Researcher: The target is an AraC family transcriptional regulator ligand-binding domain-containing protein from Bradyrhizobium.

Target sequence: MTAAGGSIERVFRRADLPLALLESPDTLLPLRDHFRLLMVTSRELHDEVFAARLGRQTSIAGLGVFGRWVTQAPTLLEAIQRAGTSLPHMLQNATQLVVRRYDSDIHWSYELTDPARDGRQQNEMLAIWYMIAVIRHFAGPGWLPSRIVLQDIANRLRSPVGELMGTDTAIGNTASAIVSTGDC

Starting minibinder: MSERRESFLEFDSEEVLAFLREQGEDPEYVEELRRLYEAIRDAEDDEEFEEAYEALSEFNLLNQRFDRGLA

This is the structural model for those sequences.
Amino acid sequence: MTAAGGSIERVFRRADLPLALLESPDTLLPLRDHFRLLMVTSRELHDEVFAARLGRQTSIAGLGVFGRWVTQAPTLLEAIQRAGTSLPHMLQNATQLVVRRYDSDIHWSYELTDPARDGRQQNEMLAIWYMIAVIRHFAGPGWLPSRIVLQDIANRLRSPVGELMGTDTAIGNTASAIVSTGDC
Amino acid sequence: MSERRESFLEFDSEEVLAFLREQGEDPEYVEELRRLYEAIRDAEDDEEFEEAYEALSEFNLLNQRFDRGLA
Repeated sequence: MTAAGGSIERVFRRADLPLALLESPDTLLPLRDHFRLLMVTSRELHDEVFAARLGRQTSIAGLGVFGRWVTQAPTLLEAIQRAGTSLPHMLQNATQLVVRRYDSDIHWSYELTDPARDGRQQNEMLAIWYMIAVIRHFAGPGWLPSRIVLQDIANRLRSPVGELMGTDTAIGNTASAIVSTGDC
Repeated sequence: MSERRESFLEFDSEEVLAFLREQGEDPEYVEELRRLYEAIRDAEDDEEFEEAYEALSEFNLLNQRFDRGLA
């Protein structure tokens, strides 16, 4: 509903973003600025799992036309295909979504193809939430993956993230992902 | 051929453009997006491709709205 007015101005200044962006509702942020905005917000609030917490309050609508394109697919499989083929060309360059199959496990990964630095962990937490939201659109609001994998977060954050997202959380050196046993 | 170029070949830009028209998006926005996608398809070498793709990336970044509750 309403933005956090005073604190949003300080966050923009600390992220080196011009305040004029607030006056242009159709103005977009480059991927690196999005990462930096998430990082600065996390630090300002002293909340290292800010994006995991925030994602509980977000919806597909936050992805604009890309979100609508994905969820207008008639099936979950087609939505995942749309997301994978469309993400870099419609929303975030230098990213990709990859599905990998193992015997009983399906991995759906969010992968950066360009090194971004500030706010990467927070962005990946939020990305995982949006990937869960896509599946929930088709499978129902209670759907959860068997576990999630988060790339390079501090080990002490594993349990808090798992509590916030309601699923088993693992830490990896590979791309952040949703993992499901063959039930999905 | 680059990984990005291969990814774009799998992307159905015409179906996306038809979707955006059906959604009632601004015709000027849709036409500019169509021109950008066409330039990428028509690129004859890697240099032309990268230039066209950077233009698309910039256009998408300028026209994608964030949820204001997140900023």

All structures and changes in binding here are predictions, not measurements.

How would Phe11Leu with Asn60Tyr change the interaction?

Modeller: It is predicted to weaken greatly. Originally, binder Phe11 rests against target Ser86, His89 and Met90, while binder Asn60 touches Met90 and hydrogen-bonds to the His89 backbone. The variant has no reliable placement, so its contacts are unknown and neither mutation can be singled out.

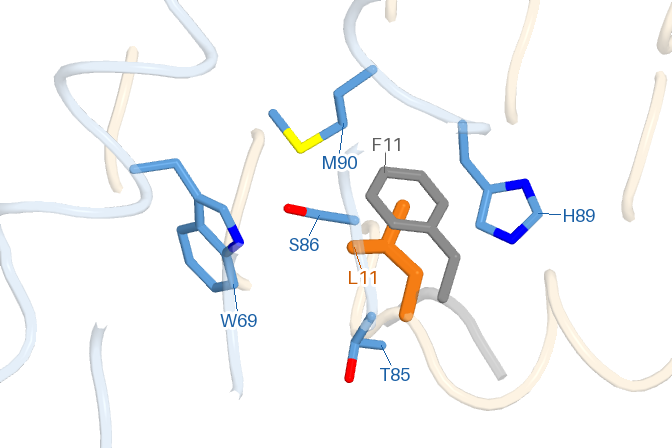
Phe11Leu near target Ser86, His89 and Met90, with the old side chain gray, the new one orange and target residues blue. Each close-up shows one of several predicted models, with close polar atoms joined by dashes; the discussion ignores those that don't recur across predictions.

Researcher: True or false: Phe59Tyr changes binding very little.

Modeller: True, as modelled. Neither ring at this position in binder helix 4 makes a lasting target contact, so the added hydroxyl probably finds no partner there. We keep the starting design.

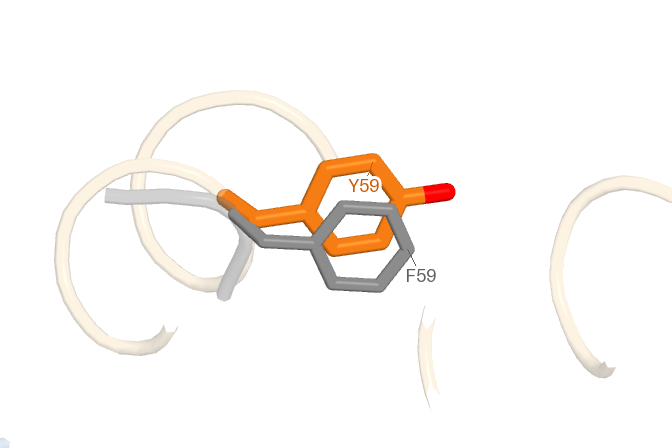
Phe59Tyr, with no target residue close enough to draw.

Researcher: Any binding benefit from Leu70Tyr with Ala71Leu?

Modeller: Yes, a predicted benefit, and this becomes the working design. Neither original residue in the binder's tail holds the target steadily. Now Tyr70 lies against target His34 and Leu54, and Leu71 against target Phe12 and Leu37. Binder Leu61 and Gln64 also gain backbone hydrogen bonds to target Leu31. The larger side chains plausibly anchor the tail on a mostly hydrophobic patch, though their shares can't be separated.

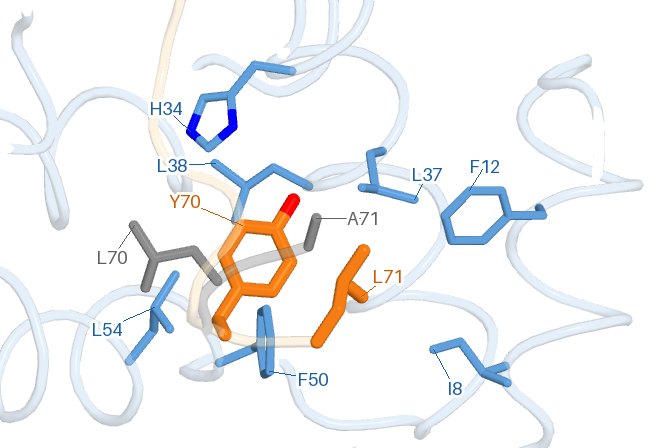
Leu70Tyr and Ala71Leu beside target Phe12, His34, Leu37 and Leu54.

Researcher: I'm tempted to drop Glu58Gln with Asn60Arg. Would I miss a better binder?

Modeller: No, drop it; predicted binding declines. In helix 4, neutral Gln58 loses the glutamate's salt bridge to target Arg32. Arg60 still bonds to the target's His89 backbone and adds contact with Leu28, but the binder shifts, and its Tyr37 lets go of His89. Either lost charge pairing or added bulk could be responsible.

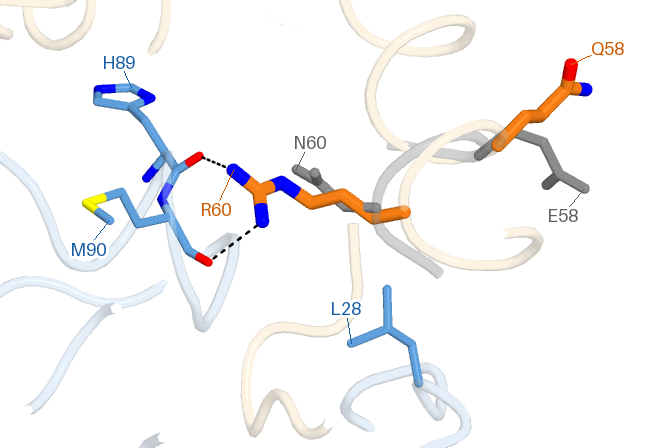
Asn60Arg and Glu58Gln with target Leu28, His89 and Met90, the old binder overlaid on the new pose.

Researcher: What would Gln64Trp with Asp67Trp do to the interaction?

Modeller: Weaken it, by prediction. In the loop after helix 4, Gln64 hydrogen-bonds to the backbone of target Leu31 and Met90, whereas Trp64 only grazes target Leu28 and Leu29. Trp67 contacts target Leu29 and Leu37, more firmly engaged than the aspartate, but the binder moves and its Phe66 loses a backbone bond to Leu29. Two bulky rings may displace the loop.

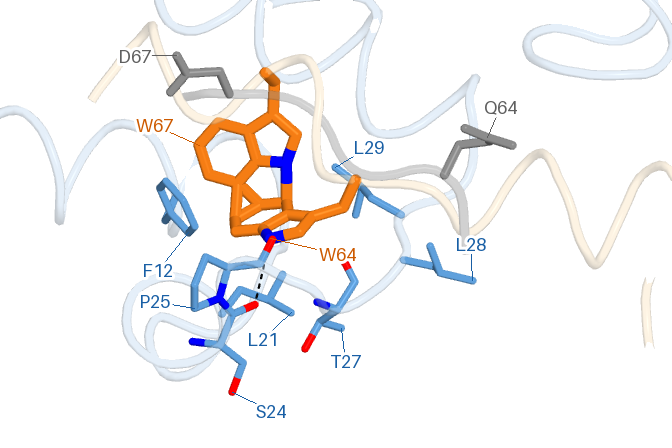
Gln64Trp and Asp67Trp near target Leu28 and Leu29, the old binder overlaid on the new pose.

Researcher: True or false: Phe11Leu with Val16Phe leaves binding much as it is.

Modeller: False; computed binding deteriorates sharply, with no dependable bound arrangement. Val16, in binder helix 2, normally touches target Trp69 and Met90, and binder Phe11 shares Met90. Shrinking one side chain while enlarging the other may spoil that fit.

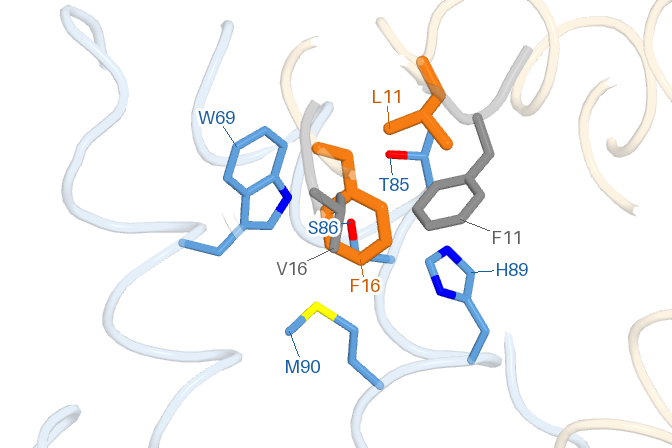
Phe11Leu and Val16Phe near target Trp69, His89 and Met90.

Researcher: Does Glu58Tyr bring any benefit?

Modeller: None; it's a predicted liability. The salt bridge to target Arg32 disappears, and tyrosine finds no stable replacement. Despite new contacts elsewhere, binder Leu61 and Gln64 lose their backbone bonds to target Leu31. Alongside the glutamine variant, this suggests the negative charge matters.

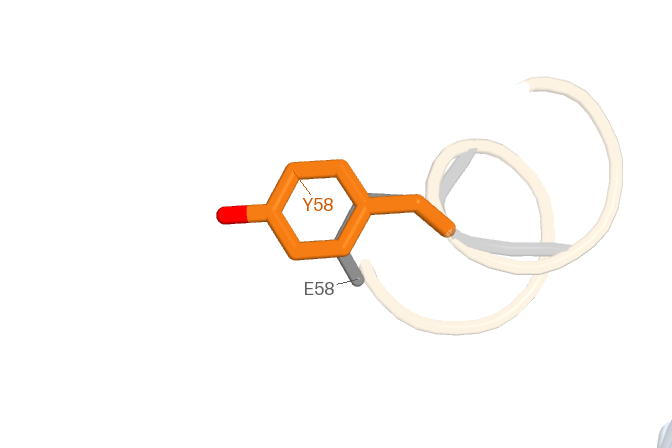
Glu58Tyr, the old binder overlaid on the new pose, with no target residue close enough to draw.

Researcher: Would skipping Ser7Glu with Leu61Phe cost me a better binder?

Modeller: No, binding is expected to fall. Ser7, in binder helix 1, hydrogen-bonds to target His89, which glutamate merely brushes. Phe61 touches target Leu29, Pro30 and Leu31 but lacks leucine's backbone bonds to Leu31 and Arg32. The added ring contact apparently doesn't repay the lost hydrogen bonds.

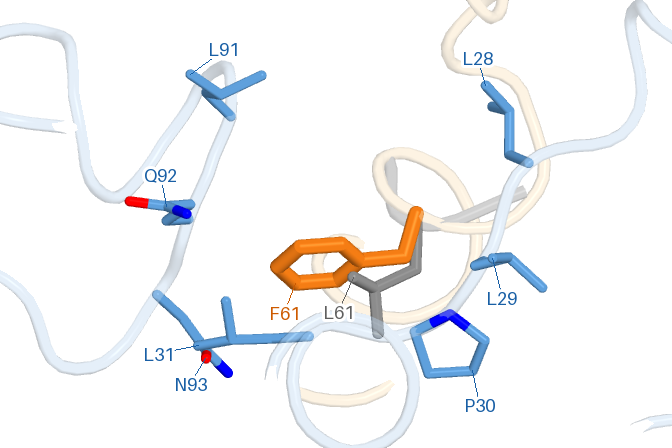
Leu61Phe beside target Leu29, Pro30 and Leu31, the old binder overlaid on the new pose.

Researcher: How would Val16Met with Leu71Tyr affect the interaction?

Modeller: It would be much weaker in the model, with no trustworthy docked position. Both mutations enlarge side chains at hydrophobic sites: Val16 against target Trp69 and Met90, and Leu71 against target Phe12 and Leu37. Crowding at either is possible, but unconfirmed.

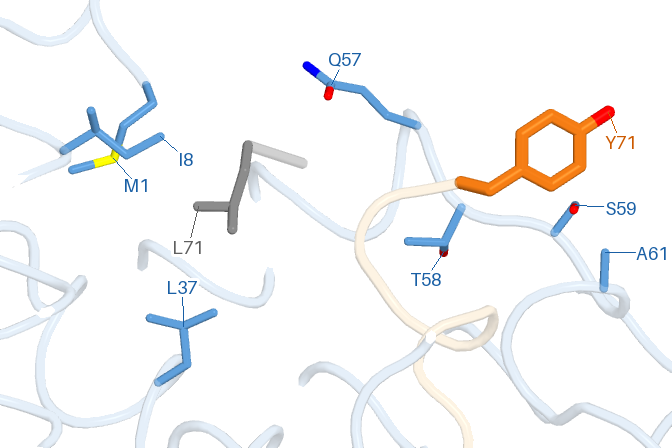
Leu71Tyr near target Met1, Ile8 and Leu37, the variant overlaid on the earlier design's pose.

Researcher: True or false: Gln64Tyr makes little difference to binding.

Modeller: False; predicted binding improves, so we carry it forward. Tyr64 keeps the backbone bond to target Leu31 and trades glutamine's bond to Met90 for bonds to the backbone of target Leu63, Val65 and Phe66. It also nestles against those three, Met90 and Leu91. A ring tipped with a hydroxyl seems to suit this hydrophobic pocket with available backbone groups.

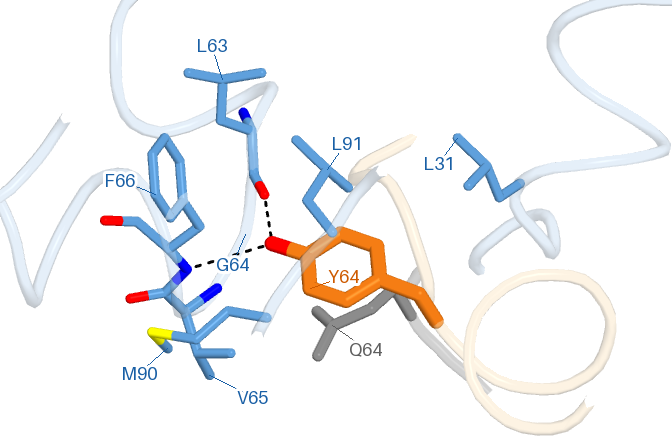
Gln64Tyr among target Leu31, Leu63, Val65, Phe66, Met90 and Leu91.

Researcher: Anything gained from Phe11Gln with Val16Ile?

Modeller: No, a predicted loss, and the binder docks differently. Ile16 retains valine's contacts with target Trp69 and Met90. Gln11 leaves target Ser86, His89 and Met90 and hydrogen-bonds to Thr85 instead. That points toward the missing aromatic ring, without isolating it.

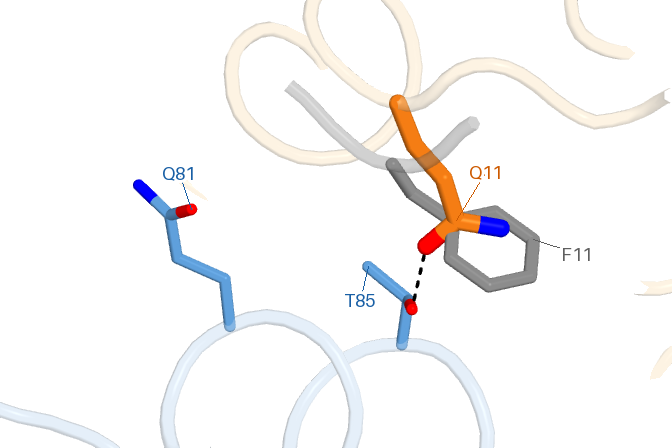
Phe11Gln near target Gln81 and Thr85, the old binder overlaid on the new pose.

Researcher: I'm inclined to drop Glu15Asp with Asn60Ser. Would I miss an improvement?

Modeller: No; modelled binding falls steeply. Asp15, in helix 2, still touches target Trp69, but Ser60 loses the bond to the target's His89 backbone, perhaps because it is too short. The binder shifts, and its Leu61 separates from target Arg32.

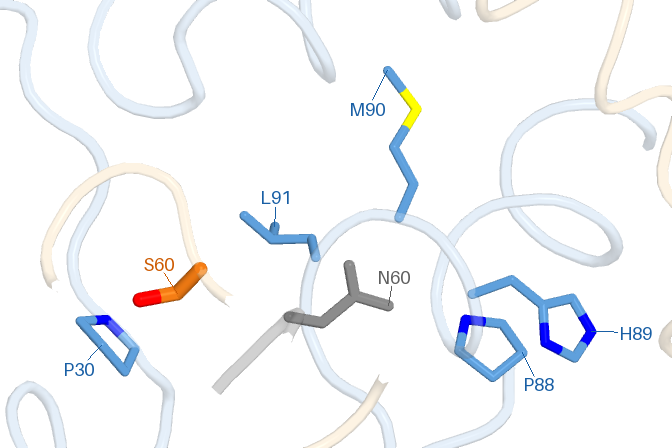
Asn60Ser near target Pro88, His89 and Met90.

Researcher: How would Asn60Asp with Leu61Phe alter the interaction?

Modeller: The prediction is a large weakening. The binder repositions, with Asp60 losing the bond to target His89 and Phe61 leaving target Leu31 and Arg32 for Leu28. Aspartate matches asparagine's size but lacks its hydrogen-bond donor, a plausible cause, although Phe61 may contribute too.

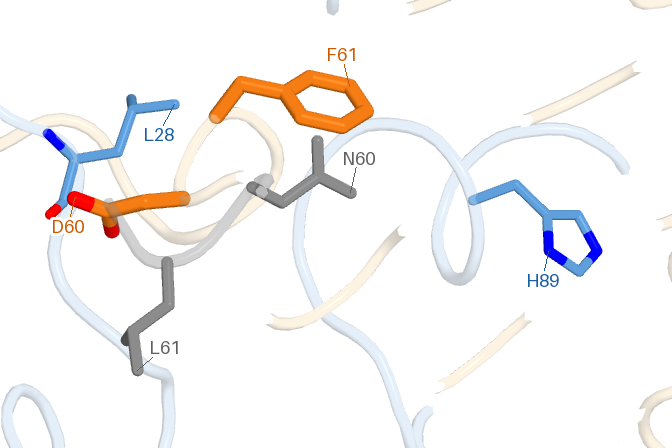
Leu61Phe and Asn60Asp with target Leu28 and His89, the old binder overlaid on the new pose.

Researcher: True or false: Leu20Val with Ile40Thr hardly changes binding.

Modeller: False; computed binding improves, and both join the working design. Val20, in helix 2, still touches target Val65. Binder Phe19 and Gln23 now reach it too, while binder Glu25 withdraws. A smaller side chain may let the helix settle closer. Position 40, in helix 3, has no lasting target contact before or after, so the contacts leave its role unexplained.

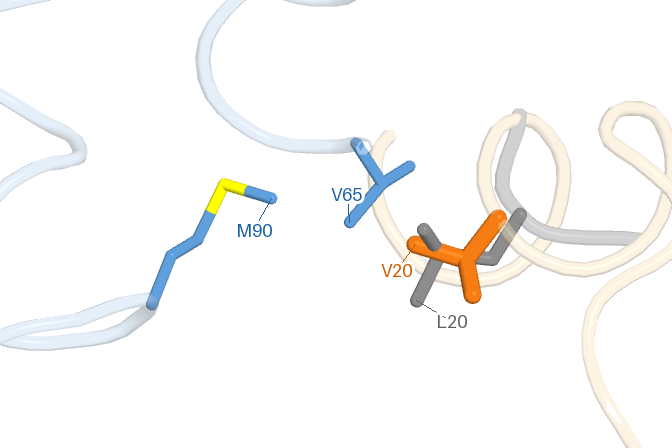
Leu20Val beside target Val65 and Met90.

Researcher: Any benefit from Phe19Tyr with Phe66Tyr?

Modeller: None; it's predicted to be a serious liability, and the binder shifts. Tyr19 keeps target Arg68, Trp69 and Gln72 but loses Val65. Binder Phe66 sits against target Leu31, His34 and Leu63, with a backbone bond to Leu29, whereas Tyr66 just skims target Leu28. That largely nonpolar site may have no place for a hydroxyl, though either mutation could contribute.

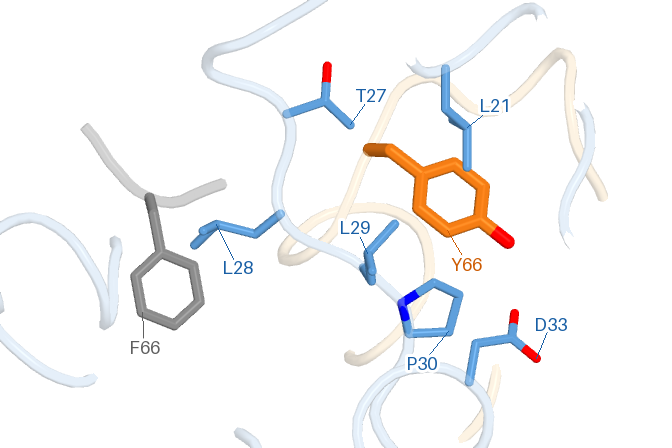
Phe66Tyr near target Leu28, Leu29 and Pro30, the old binder overlaid on the new pose.

Researcher: If I leave out Asn63Pro, do I miss a better binder?

Modeller: No, expected binding drops heavily. Asn63, ending helix 4, has no persistent target contact. Proline gains one with target Leu28, but the binder moves and its Leu61 loses target Arg32. Proline's rigid ring and missing backbone NH probably distort the turn into the binding loop.

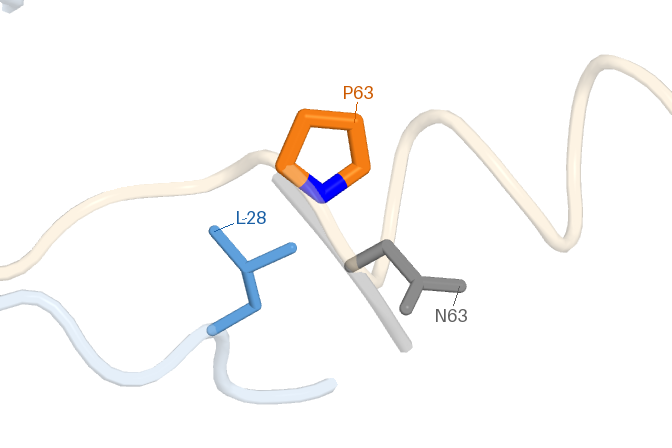
Asn63Pro beside target Leu28.

Researcher: How would Tyr64Trp change the interaction?

Modeller: It is predicted to weaken it. Trp64 still touches target Leu63 and Leu91, but loses target Val65, Phe66 and all of tyrosine's hydrogen bonds. The pocket seems to reward tyrosine's shape and hydroxyl more than aromatic bulk.

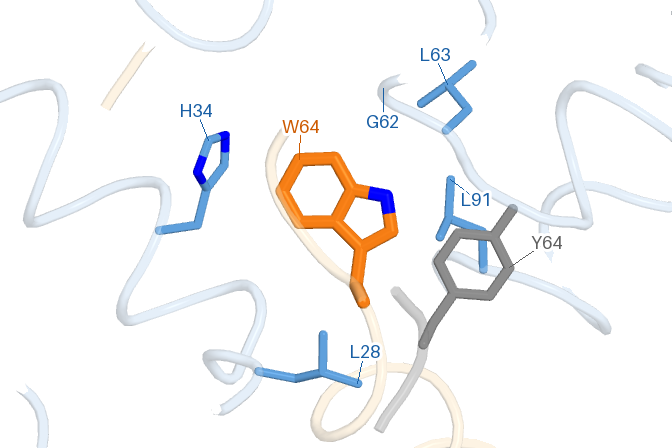
Tyr64Trp near target Leu63 and Leu91, the old binder overlaid on the new pose.

Researcher: True or false: Tyr64Trp with Asp67Tyr changes binding very little.

Modeller: False; modelled binding deteriorates greatly. The binder shifts, and Trp64 leaves the pocket for target Leu29. Asp67 lightly touches target Leu28, Ala61 and Gly62, while Tyr67 holds nothing steadily. Since Tyr64Trp alone costs less, Asp67Tyr appears to add harm in this combination.

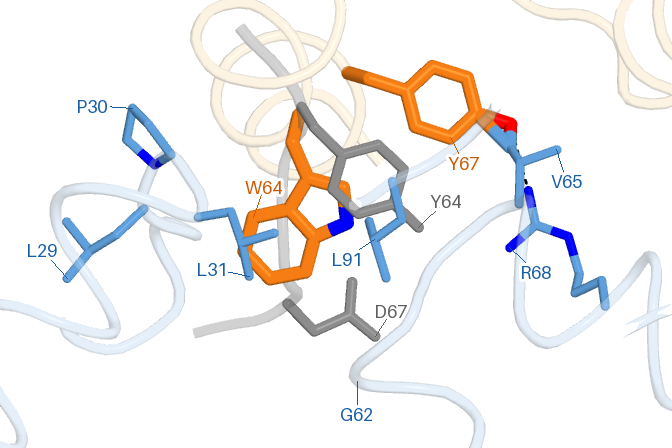
Tyr64Trp and Asp67Tyr near target Leu29, Leu31, Gly62 and Leu91.

Researcher: Which design comes out best overall?

Modeller: The one carrying Leu20Val, Ile40Thr, Gln64Tyr, Leu70Tyr and Ala71Leu. It is predicted to bind far better than the start, with a confidently modelled interface.

Final sequence: MSERRESFLEFDSEEVLAFVREQGEDPEYVEELRRLYEATRDAEDDEEFEEAYEALSEFNLLNYRFDRGYL

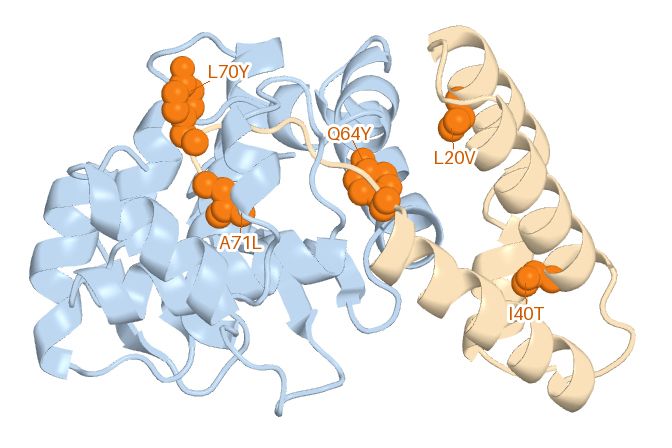
The final complex, target pale blue and binder pale orange, with side chains that differ from the start as orange spheres.

Researcher: What does this target want from a binder?

Modeller: Around target His89 and Met90, the predictions favor an aromatic Phe11 on the binder, with Ser7, Tyr53 and Asn60 supplying hydrogen bonds. Against target Val65 and Trp69, they favor compact valines at binder positions 16 and 20, alongside Phe19. Acidic Glu25 and Glu58 suit the target's arginines.

Binder Leu61, Tyr64 and Phe66 hold the backbone of target residues 29 to 32, with tyrosine also filling the neighbouring pocket and bonding within it. Large tail residues, Tyr70 and Leu71, cover target Leu54 and Leu37.

The predictions argue against removing the charge at binder position 58, proline at 63 and tryptophan at 64. Replacing binder Phe11, Val16, Asn60, Leu61 or Phe66, or putting a large ring at 67, also looks unfavorable, though that evidence comes only from paired mutations. Added bulk is favored where it finds a surface to cover while largely preserving the loop's backbone hydrogen bonds.